# Substitutions in a nanobody against a DUF433 domain-containing protein

Target, a DUF433 domain-containing protein from Chloroflexineae, or possibly one domain of it: MRLDHYLDVQAEDVIRLKGHRIGLEHIVERYHEGYSPEQIALEYPGVSLEQIYGVIAYYLHHQAHVDAYIARIDAAAEAHYQTWAAAMPPISQRVRAIIAQRQQEHALR

Starting binder, a 115-residue nanobody: QLQLVESGGGLVQAGGSMRLSCAASRNVYFWRMGWHRQAPGKQRELVAKIFITNIDYADSVKGRFTISRDNTKNTVYLQMNSLKVEDTAVYYCAALTRRTREEYWGQGTQVTVSS

Backbone model:
Amino acid sequence: MRLDHYLDVQAEDVIRLKGHRIGLEHIVERYHEGYSPEQIALEYPGVSLEQIYGVIAYYLHHQAHVDAYIARIDAAAEAHYQTWAAAMPPISQRVRAIIAQRQQEHALR
Amino acid sequence: QLQLVESGGGLVQAGGSMRLSCAASRNVYFWRMGWHRQAPGKQRELVAKIFITNIDYADSVKGRFTISRDNTKNTVYLQMNSLKVEDTAVYYCAALTRRTREEYWGQGTQVTVSS
């Protein structure tokens, strides 16, 4: 059985637990926080204990690769948030724009 | 719960070197760790940060300061070379969790650079 048996590599920056929407990084993060595989399985109902152990084994064997992957997705997520926040007007400005749009739509009814 | 304890500060002549240590009470490999400093009468500013392999520095310290860590000791370091009088400040170790964004701060260590 291959070590990546329990993973679904959907893209360079998207590695999930097979059959689930749970990213690899969440399991690795819990592992580093000191959670046992049994404790991790309790947090993610529907993910088998076997799968949790398999993912941890994969991480320990490919630690440098997985760490680089996690660092890359963290940097990309931070850059994406900064772009999103910069493009979004302040909450009061956005709310005012929505209200104005609704008022204009109602006036044309 | 996380406790952070800084050490290694003191008096140093301009042009000298000093290494600060930040001992964490638990494993912090997956935490966003950083050093901040506050000079008298100034706002606290970021000096350096580290997350896994991601490292960033303030422009004012690039090439002179190096952040690093020893995960076996749960310790983050700040190596400060070519120190200048303007580097005089209280230096704080800080940690931010990636998941919950909780912030933890040490008590700070004084660094004084004399000419």
């Amino acid at each position: 059985m291959r070590l990546d048996h329990y993973l679904d590599v959907q893209a360079e920056d998207v590695i999930r637990l097979k059959g689930h929407r749970i990213g690899l990084e969440h399991i690795v993060e819990r592992y580093h926080e000191g959670y046992s595989p049994e404790q991790i399985a309790l947090e993610y109902p529907g993910v088998s204990l076997e799968q949790i152990y398999g993912v941890i084994a994969y991480y320990l064997h490919h630690q440098a690769h997985v760490d680089a992957y996690i660092a890359r997705i963290d940097a990309a997520a931070e850059a994406h948030y900064q772009t999103w926040a910069a493009a979004m007007p302040p909450i009061s400005q956005r709310v005012r724009a929505i209200i104005a749009q609704r008022q204009q739509e109602h006036a044309l009814r | 719960q996380l406790q952070l304890v800084e050490s290694g500060g003191g008096l140093v002549q301009a042009g000298g070197s000093m290494r600060l240590s930040c001992a964490a009470s638990r494993n912090v490999y997956f935490w966003r760790m950083g050093w901040h400093r506050q000079a008298p009468g100034k706002q606290r500013e970021l000096v350096a940060k580290i997350f896994i392999t991601n490292i960033d520095y303030a422009d004012s310290v690039k090439g002179r300061f190096t952040i690093s860590r020893d995960n076996t000791k749960n310790t983050v370091y700040l190596q400060m070379n070519s120190l200048k009088v303007e580097d005089t400040a209280v230096y704080y170790c800080a940690a931010l969790t990636r998941r919950t964004r909780e912030e933890y701060w040490g008590q700070g260590t004084q660094v004084t650079v004399s000419s």

Residues were numbered sequentially along each chain, without an antibody scheme. All structures and all effects on binding were computed, not measured.

The starting site was helical and rich in acidic residues. From the binder's CDR1, Tyr29 met target His32 and Asp67, Phe30 lay against target Val28, Glu29, His32 and Ile70, and Arg32 paired with target Asp74. CDR2 rested on the target helix spanning Asp67 to Asp74. From CDR3, Arg98 formed salt bridges with target Glu29 and Asp74, and Arg99 with target Glu33.

## The loops across the helical face

Predicted binding after L96V remained comparable, and the starting design stayed the running best. Neither leucine nor valine at this CDR3 position touched the target steadily. The binder shifted, its Arg101 gaining a salt bridge to target Glu78 while its Arg99 lost the one to target Glu33.

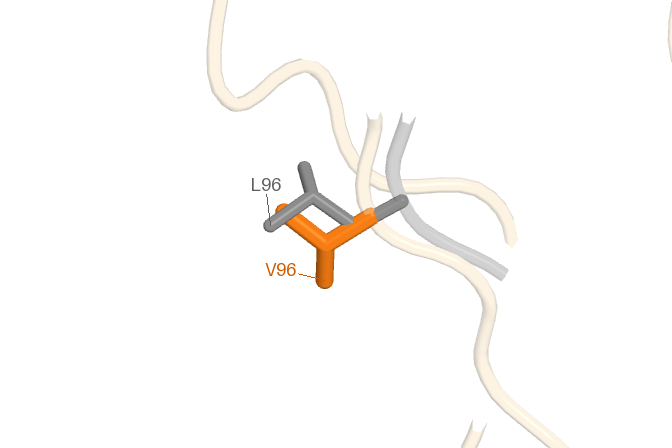
L96V, with no target residue near enough to draw; close-ups show old side chains in gray, new ones in orange and target residues in blue. Each close-up shows one of several predicted models, with close polar atoms joined by dashes; some don't hold up in repeat predictions, and the text doesn't count them.

The Y29G, N54D variant was predicted to bind less tightly than the running best. Binder Tyr29 had hydrogen-bonded to target Asp67, and binder Asn54 to the backbone of target Ala71. The variant could not be placed reliably. Losing the CDR1 ring or bringing a negative charge to an acidic helix could each have been responsible.

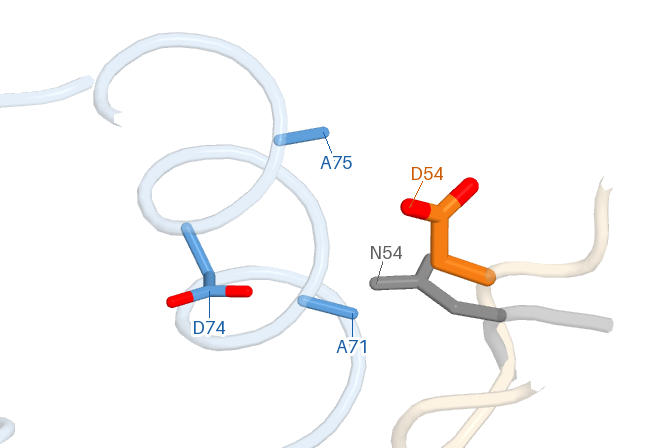
N54D beside target Ala71, Asp74 and Ala75.

The F51K variant was modelled as a worse binder than the running best. In CDR2, Phe51 had rested against target Asp74. Lysine might seem a natural partner for aspartate, but no dependable binding arrangement emerged, suggesting that the ring's broad surface was worth more here than a complementary charge.

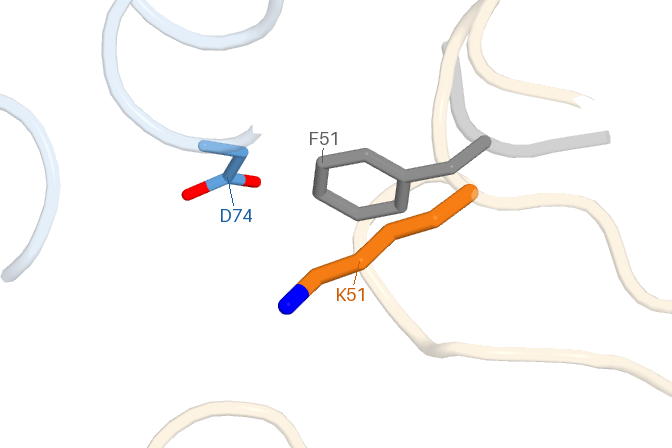
F51K beside target Asp74.

Following T97L, the target was expected to be bound better, and this variant became the running best. In CDR3, Thr97 had made no lasting contact, whereas leucine reached target Glu33, plausibly covering the nonpolar stem of that side chain. As the binder moved, its Asn54 settled against target Ala71 and its Arg98 lost the salt bridge to target Glu29.

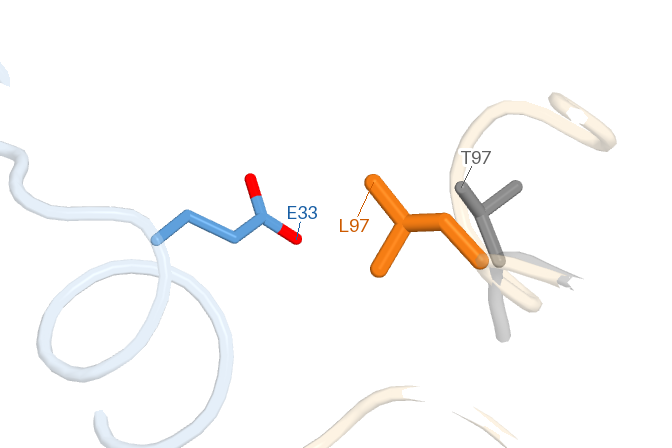
T97L beside target Glu33, with the old binder overlaid on the new pose.

G34Y seemed not to matter for predicted binding and was not kept. Neither glycine nor the much larger tyrosine at this CDR1 position engaged the target consistently, although a change of pose restored the bridge from binder Arg98 to target Glu29.

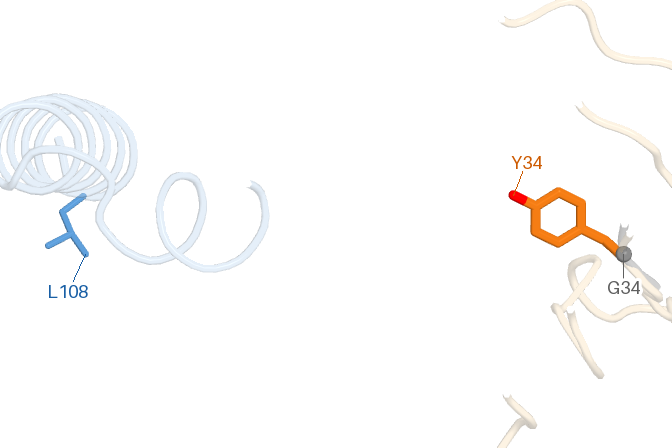
G34Y with target Leu108.

## Around target Glu29, His32 and Glu33

Computed binding after F30N and E103S remained comparable, leaving the running best unchanged. Binder Asn30 replaced the ring's broad packing with contact to target Glu29 and a hydrogen bond to its backbone. CDR3 position 103 had no steady partner before or after. Binder Leu97 left target Glu33, but new salt bridges, from binder Arg32 to target Glu78 and binder Arg99 to target Glu29, may have compensated.

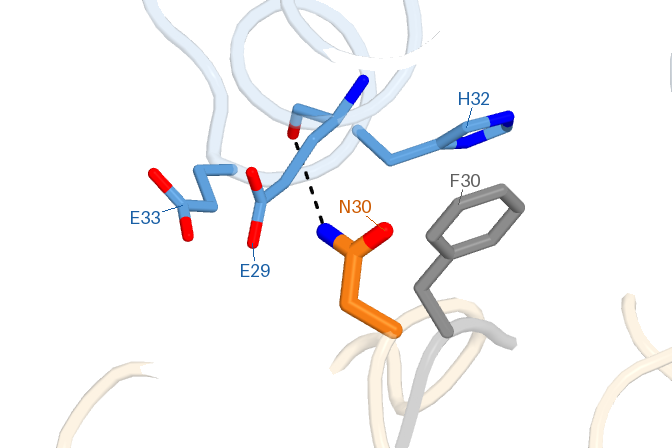
F30N with target Glu29, His32 and Glu33, the old binder overlaid on the new pose.

The A94V, R99N variant was predicted to bind less tightly than the running best. Binder Arg99 had bridged to target Glu33, hydrogen-bonded to target Tyr35 and leaned on the like-charged target Arg30. Asparagine offered only a hydrogen bond to target Glu29, and binder Leu97 lost its contact. Binder position 94 stayed out of the interface, making the lost arginine the likelier, though unisolated, cause.

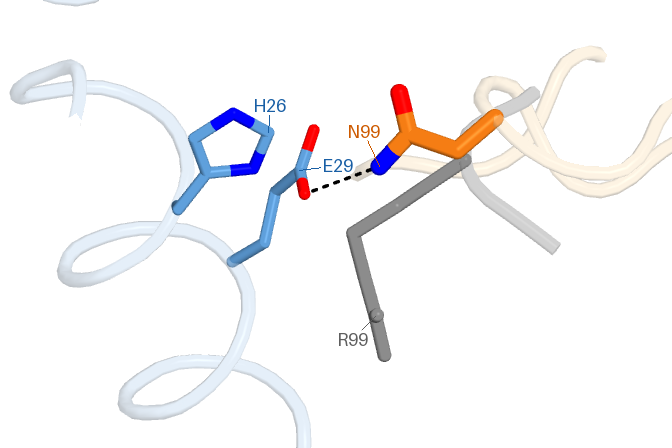
R99N with target His26 and Glu29, the old binder overlaid on the new pose.

The Y29K, F51V variant was computed to be a worse binder than the running best. Binder Lys29 kept contact with target His32, hydrogen-bonded to target Tyr59 and formed a salt bridge with target Asp67. Binder Val51, however, only grazed target Asp74, where phenylalanine had covered both Ile70 and Asp74. Binder Arg32 also switched from target Asp74 to Glu78. Lost packing may have outweighed the new polar contacts.

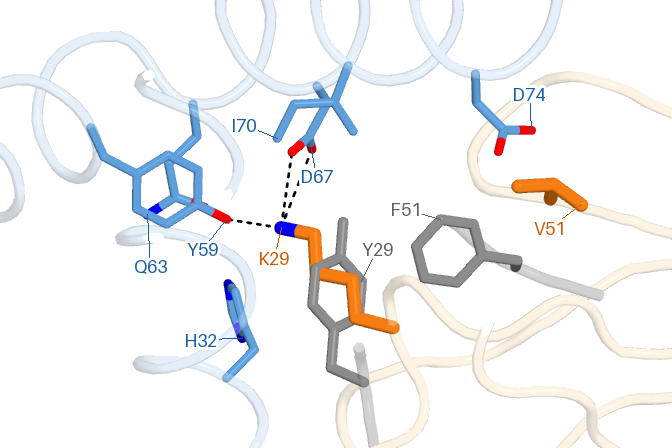
Y29K and F51V with target His32, Tyr59, Asp67, Ile70 and Asp74.

Following L97Y and R99Q, the target was expected to be bound worse than by the running best. Binder Tyr97 stayed against target Glu33 and added a hydrogen bond to it, while binder Gln99 turned to target His26 and Glu29. Neutral contacts may have been a poor exchange for the arginine's salt bridge to target Glu33, though the substitutions were not separated.

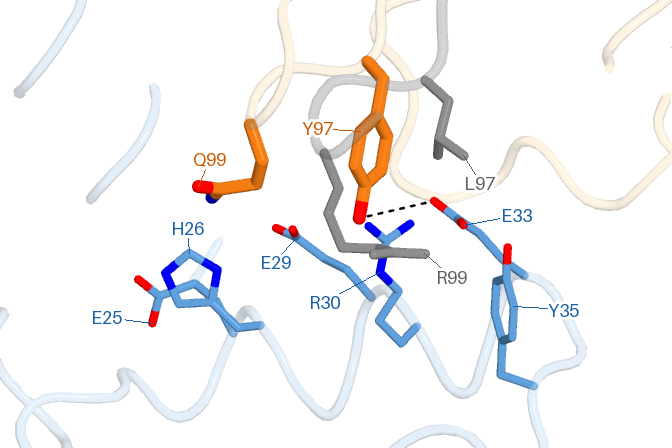
L97Y and R99Q with target His26, Glu29, Arg30, Glu33 and Tyr35.

## CDR2 and the target helix from Asp67 to Asp74

F51L seemed to hurt predicted binding. The binder's ring had lain across target Ile70 and Asp74, and with leucine the model found no convincing placement. Hydrophobicity alone was apparently insufficient, perhaps because a branched side chain cannot present the same flat face.

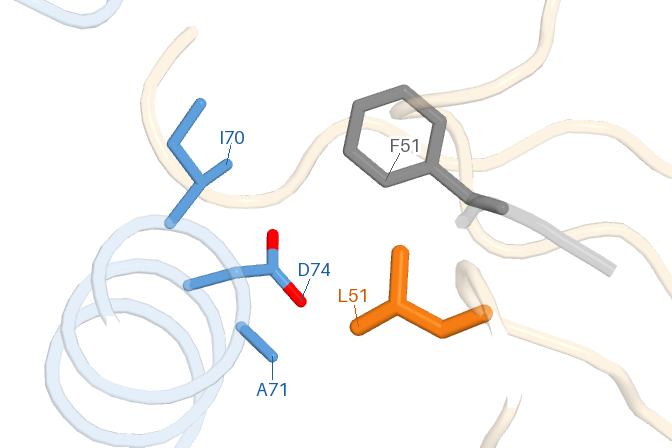
F51L with target Ile70, Ala71 and Asp74.

Modelled binding after I52D deteriorated sharply. Binder Ile52 had nestled against target Asp67 and Ile70, and the variant's position on the target was uncertain. Aspartate probably both removed nonpolar packing and put a negative charge beside the target's own.

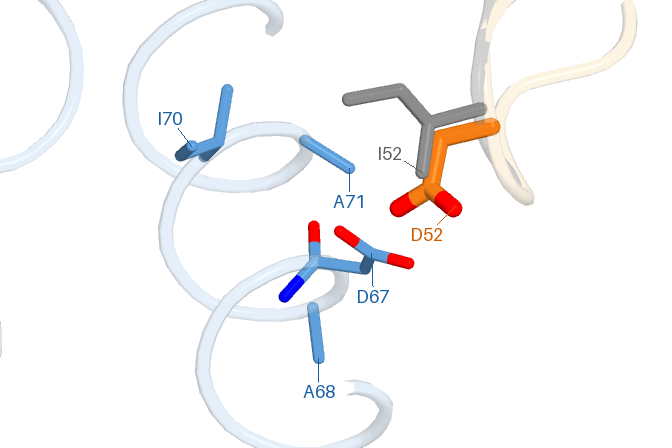
I52D overlaid on the earlier design's pose, with target Asp67, Ala68, Ile70 and Ala71.

The F51Y variant was predicted to bind about as tightly as the running best and was not carried forward. Binder Tyr51 kept the contact with target Asp74, though not with Ile70. Set beside the lysine and leucine results, this suggested that the position preferred an aromatic ring and could tolerate a hydroxyl.

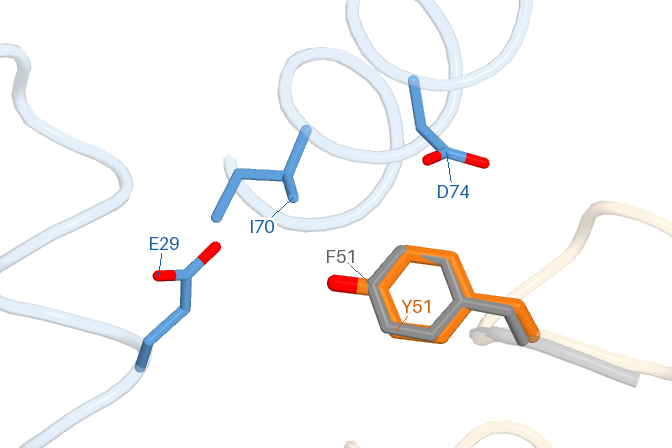
F51Y with target Glu29, Ile70 and Asp74.

The I52L, L96V variant was modelled as a better binder and became the running best. Binder Leu52 touched target Asp67 and Ile70 just as isoleucine had, and binder Val96 had no steady contact. The pose shifted, giving salt bridges from binder Arg32 and Arg101 to target Glu78 and from binder Arg98 to target Glu29, while binder Arg99 stopped leaning on target Arg30. L96V alone had been neutral in the starting design, which pointed to I52L or to the combination.

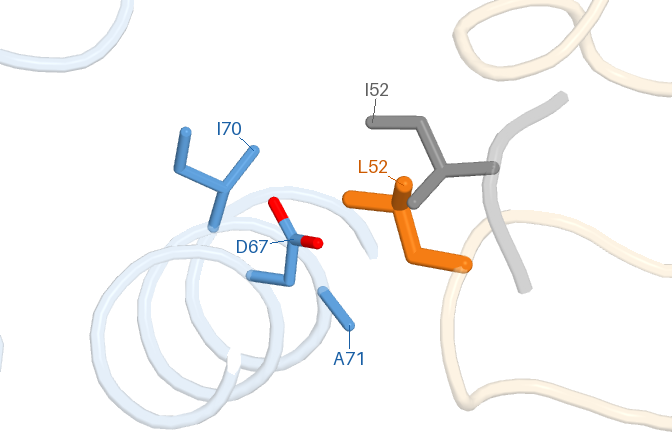
I52L with target Asp67, Ile70 and Ala71.

## CDR3, the acidic patch and the target's C-terminus

Following R101G and E103T, the target was expected to be bound better, and both substitutions entered the running best. Binder Arg101 had bridged to target Glu78, whereas glycine merely brushed target Arg109. Binder position 103 remained without a steady partner. In the shifted pose, binder Arg32 left target Glu78 to lie against target Arg109, and framework His36 met target Leu108. Smaller CDR3 side chains may have made room for the target's C-terminus, but neither substitution could be credited alone.

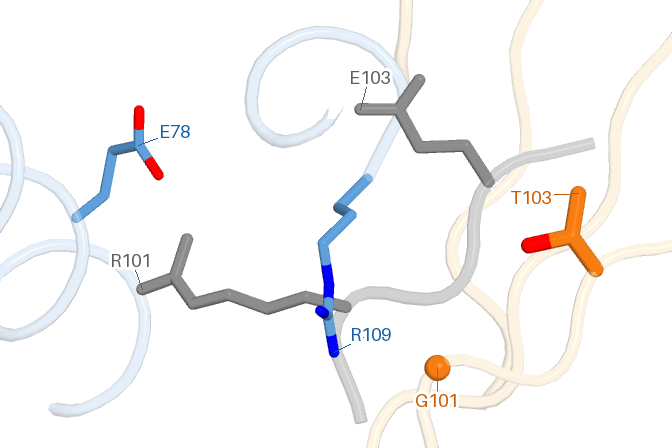
R101G and E103T with target Glu78 and Arg109.

T53E with R99E seemed to hurt predicted binding badly. In CDR2, Thr53 had only skimmed target Ala71, while binder Arg99 had lain along target Glu29 and Glu33 and bridged to the latter. No reliable complex emerged. Repulsion between the added glutamates and the acidic site was a plausible cause.

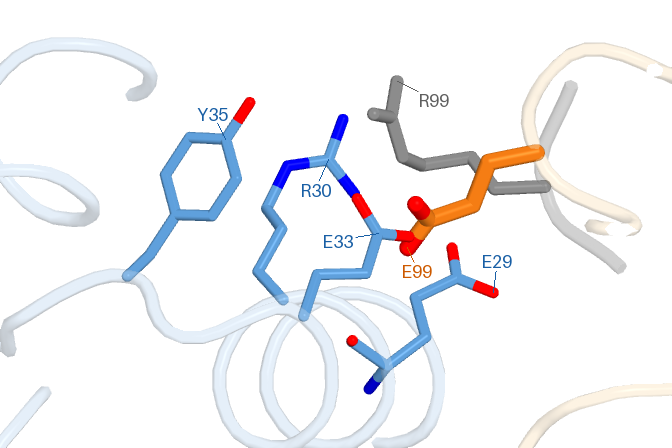
R99E overlaid on the earlier design's pose, with target Glu29, Arg30, Glu33 and Tyr35.

Computed binding after R99A deteriorated greatly. Binder Ala99 scarcely reached target Glu29 and Arg30, and the salt bridge to target Glu33 was gone. This substitution isolated the arginine, whose length and charge apparently more than repaid any repulsion from target Arg30.

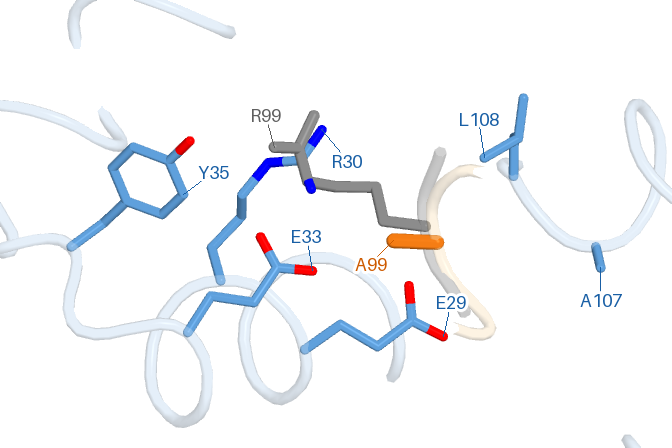
R99A with target Glu29, Arg30, Glu33, Tyr35, Ala107 and Leu108.

The L52I, L97S variant was predicted to bind far less tightly than the running best. Binder Ile52 still touched target Asp67 and Ile70 and added Ala71, but binder Ser97 lost hold of target Glu33. Packing also disappeared between binder Arg99 and target Glu33, and between binder Arg32 and His36 and the target's C-terminus. Either substitution could have caused the shift.

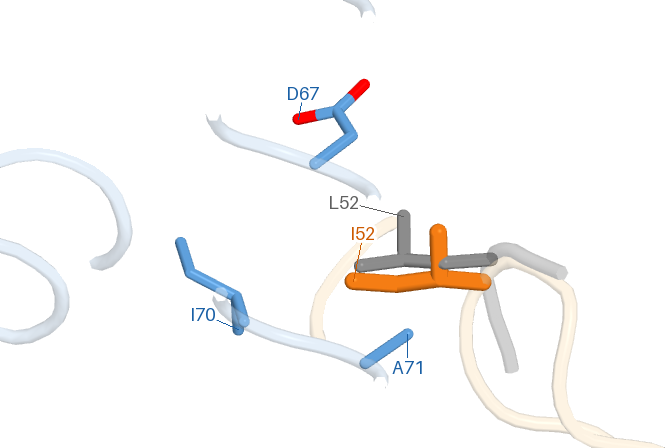
L52I with target Asp67, Ile70 and Ala71.

The R32E, L97F variant was modelled as a much worse binder than the running best. Binder Arg32 had bridged to target Asp74 and touched target Arg109, and binder Leu97 had covered target Glu33. Without a trustworthy pose, charge reversal beside the aspartate could not be distinguished from a poor fit of the larger ring.

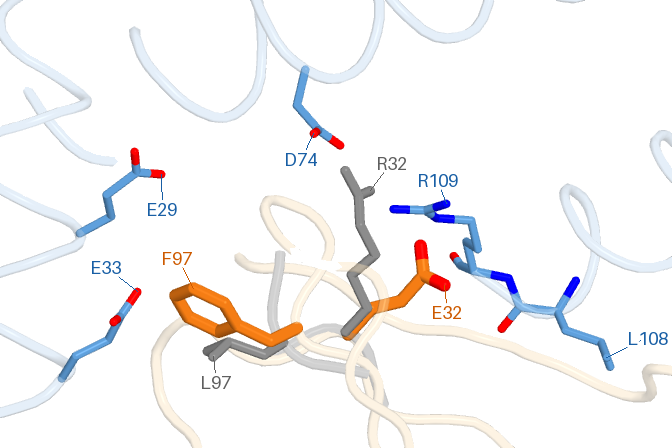
R32E and L97F overlaid on the earlier design's pose, with target Glu29, Glu33, Asp74, Leu108 and Arg109.

Following L97T, the target was expected to be bound far worse than by the running best. Restoring threonine removed this position's contact with target Glu33, and a new backbone hydrogen bond between binder Arg99 and target Glu29 did not make up for it. The reversal supported the inference that leucine's nonpolar reach mattered.

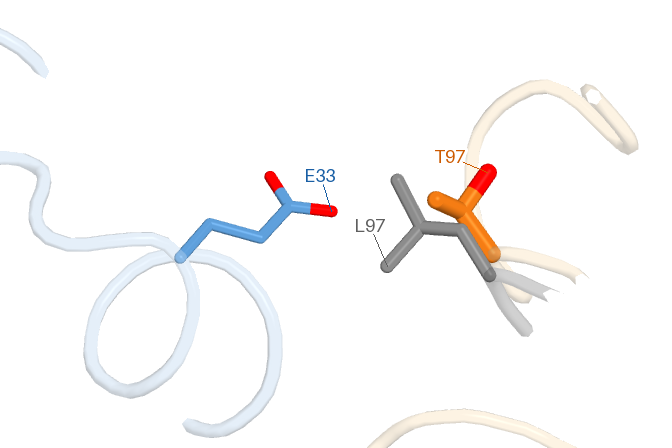
L97T beside target Glu33.

## The interface as a whole

The best design overall carried I52L, L96V, T97L, R101G and E103T: QLQLVESGGGLVQAGGSMRLSCAASRNVYFWRMGWHRQAPGKQRELVAKIFLTNIDYADSVKGRFTISRDNTKNTVYLQMNSLKVEDTAVYYCAAVLRRTGETYWGQGTQVTVSS

It was predicted to bind far better than the starting design, with moderate confidence in the modelled interface. At the target's C-terminus, Leu108 met binder framework residues His36 and Trp105, and target Arg109 met binder Arg32 and Val96.

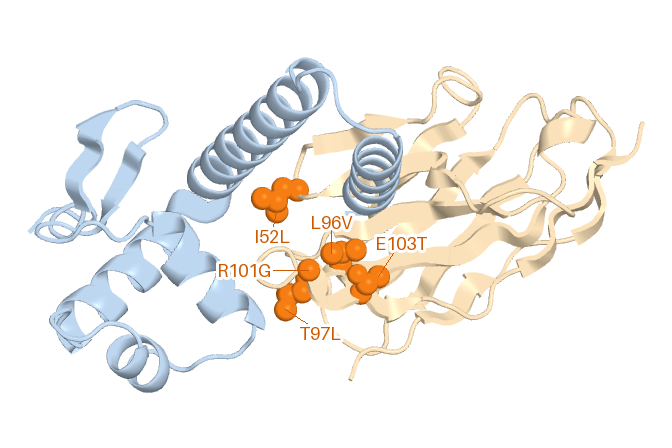
The final complex, with the target in pale blue, the binder in pale orange and side chains that differ from the start as orange spheres.

The predictions favored a binder that met this acidic face with both positive charge and well-fitted nonpolar side chains. The clearest preferences in the binder were leucine at 97 and arginine at 99, both against target Glu33, an aromatic ring at 51 over target Asp74, and an aliphatic residue at 52, leucine in the best design, against target Asp67 and Ile70. Binder Tyr29, Arg32 and Arg98 also carried contacts, although none was tested alone. Binder Phe30 appeared replaceable in one paired variant, and smaller residues at binder positions 101 and 103 were favored together.

The predictions disfavored short polar residues at binder position 97, removal of the arginine at 99 and loss of the ring at 51. Every variant that added an acidic residue at the interface also fared worse, though only I52D isolated such a change. New salt bridges did not by themselves ensure better predicted binding, so the favored approach was to complement the target's charge while preserving the packing around it.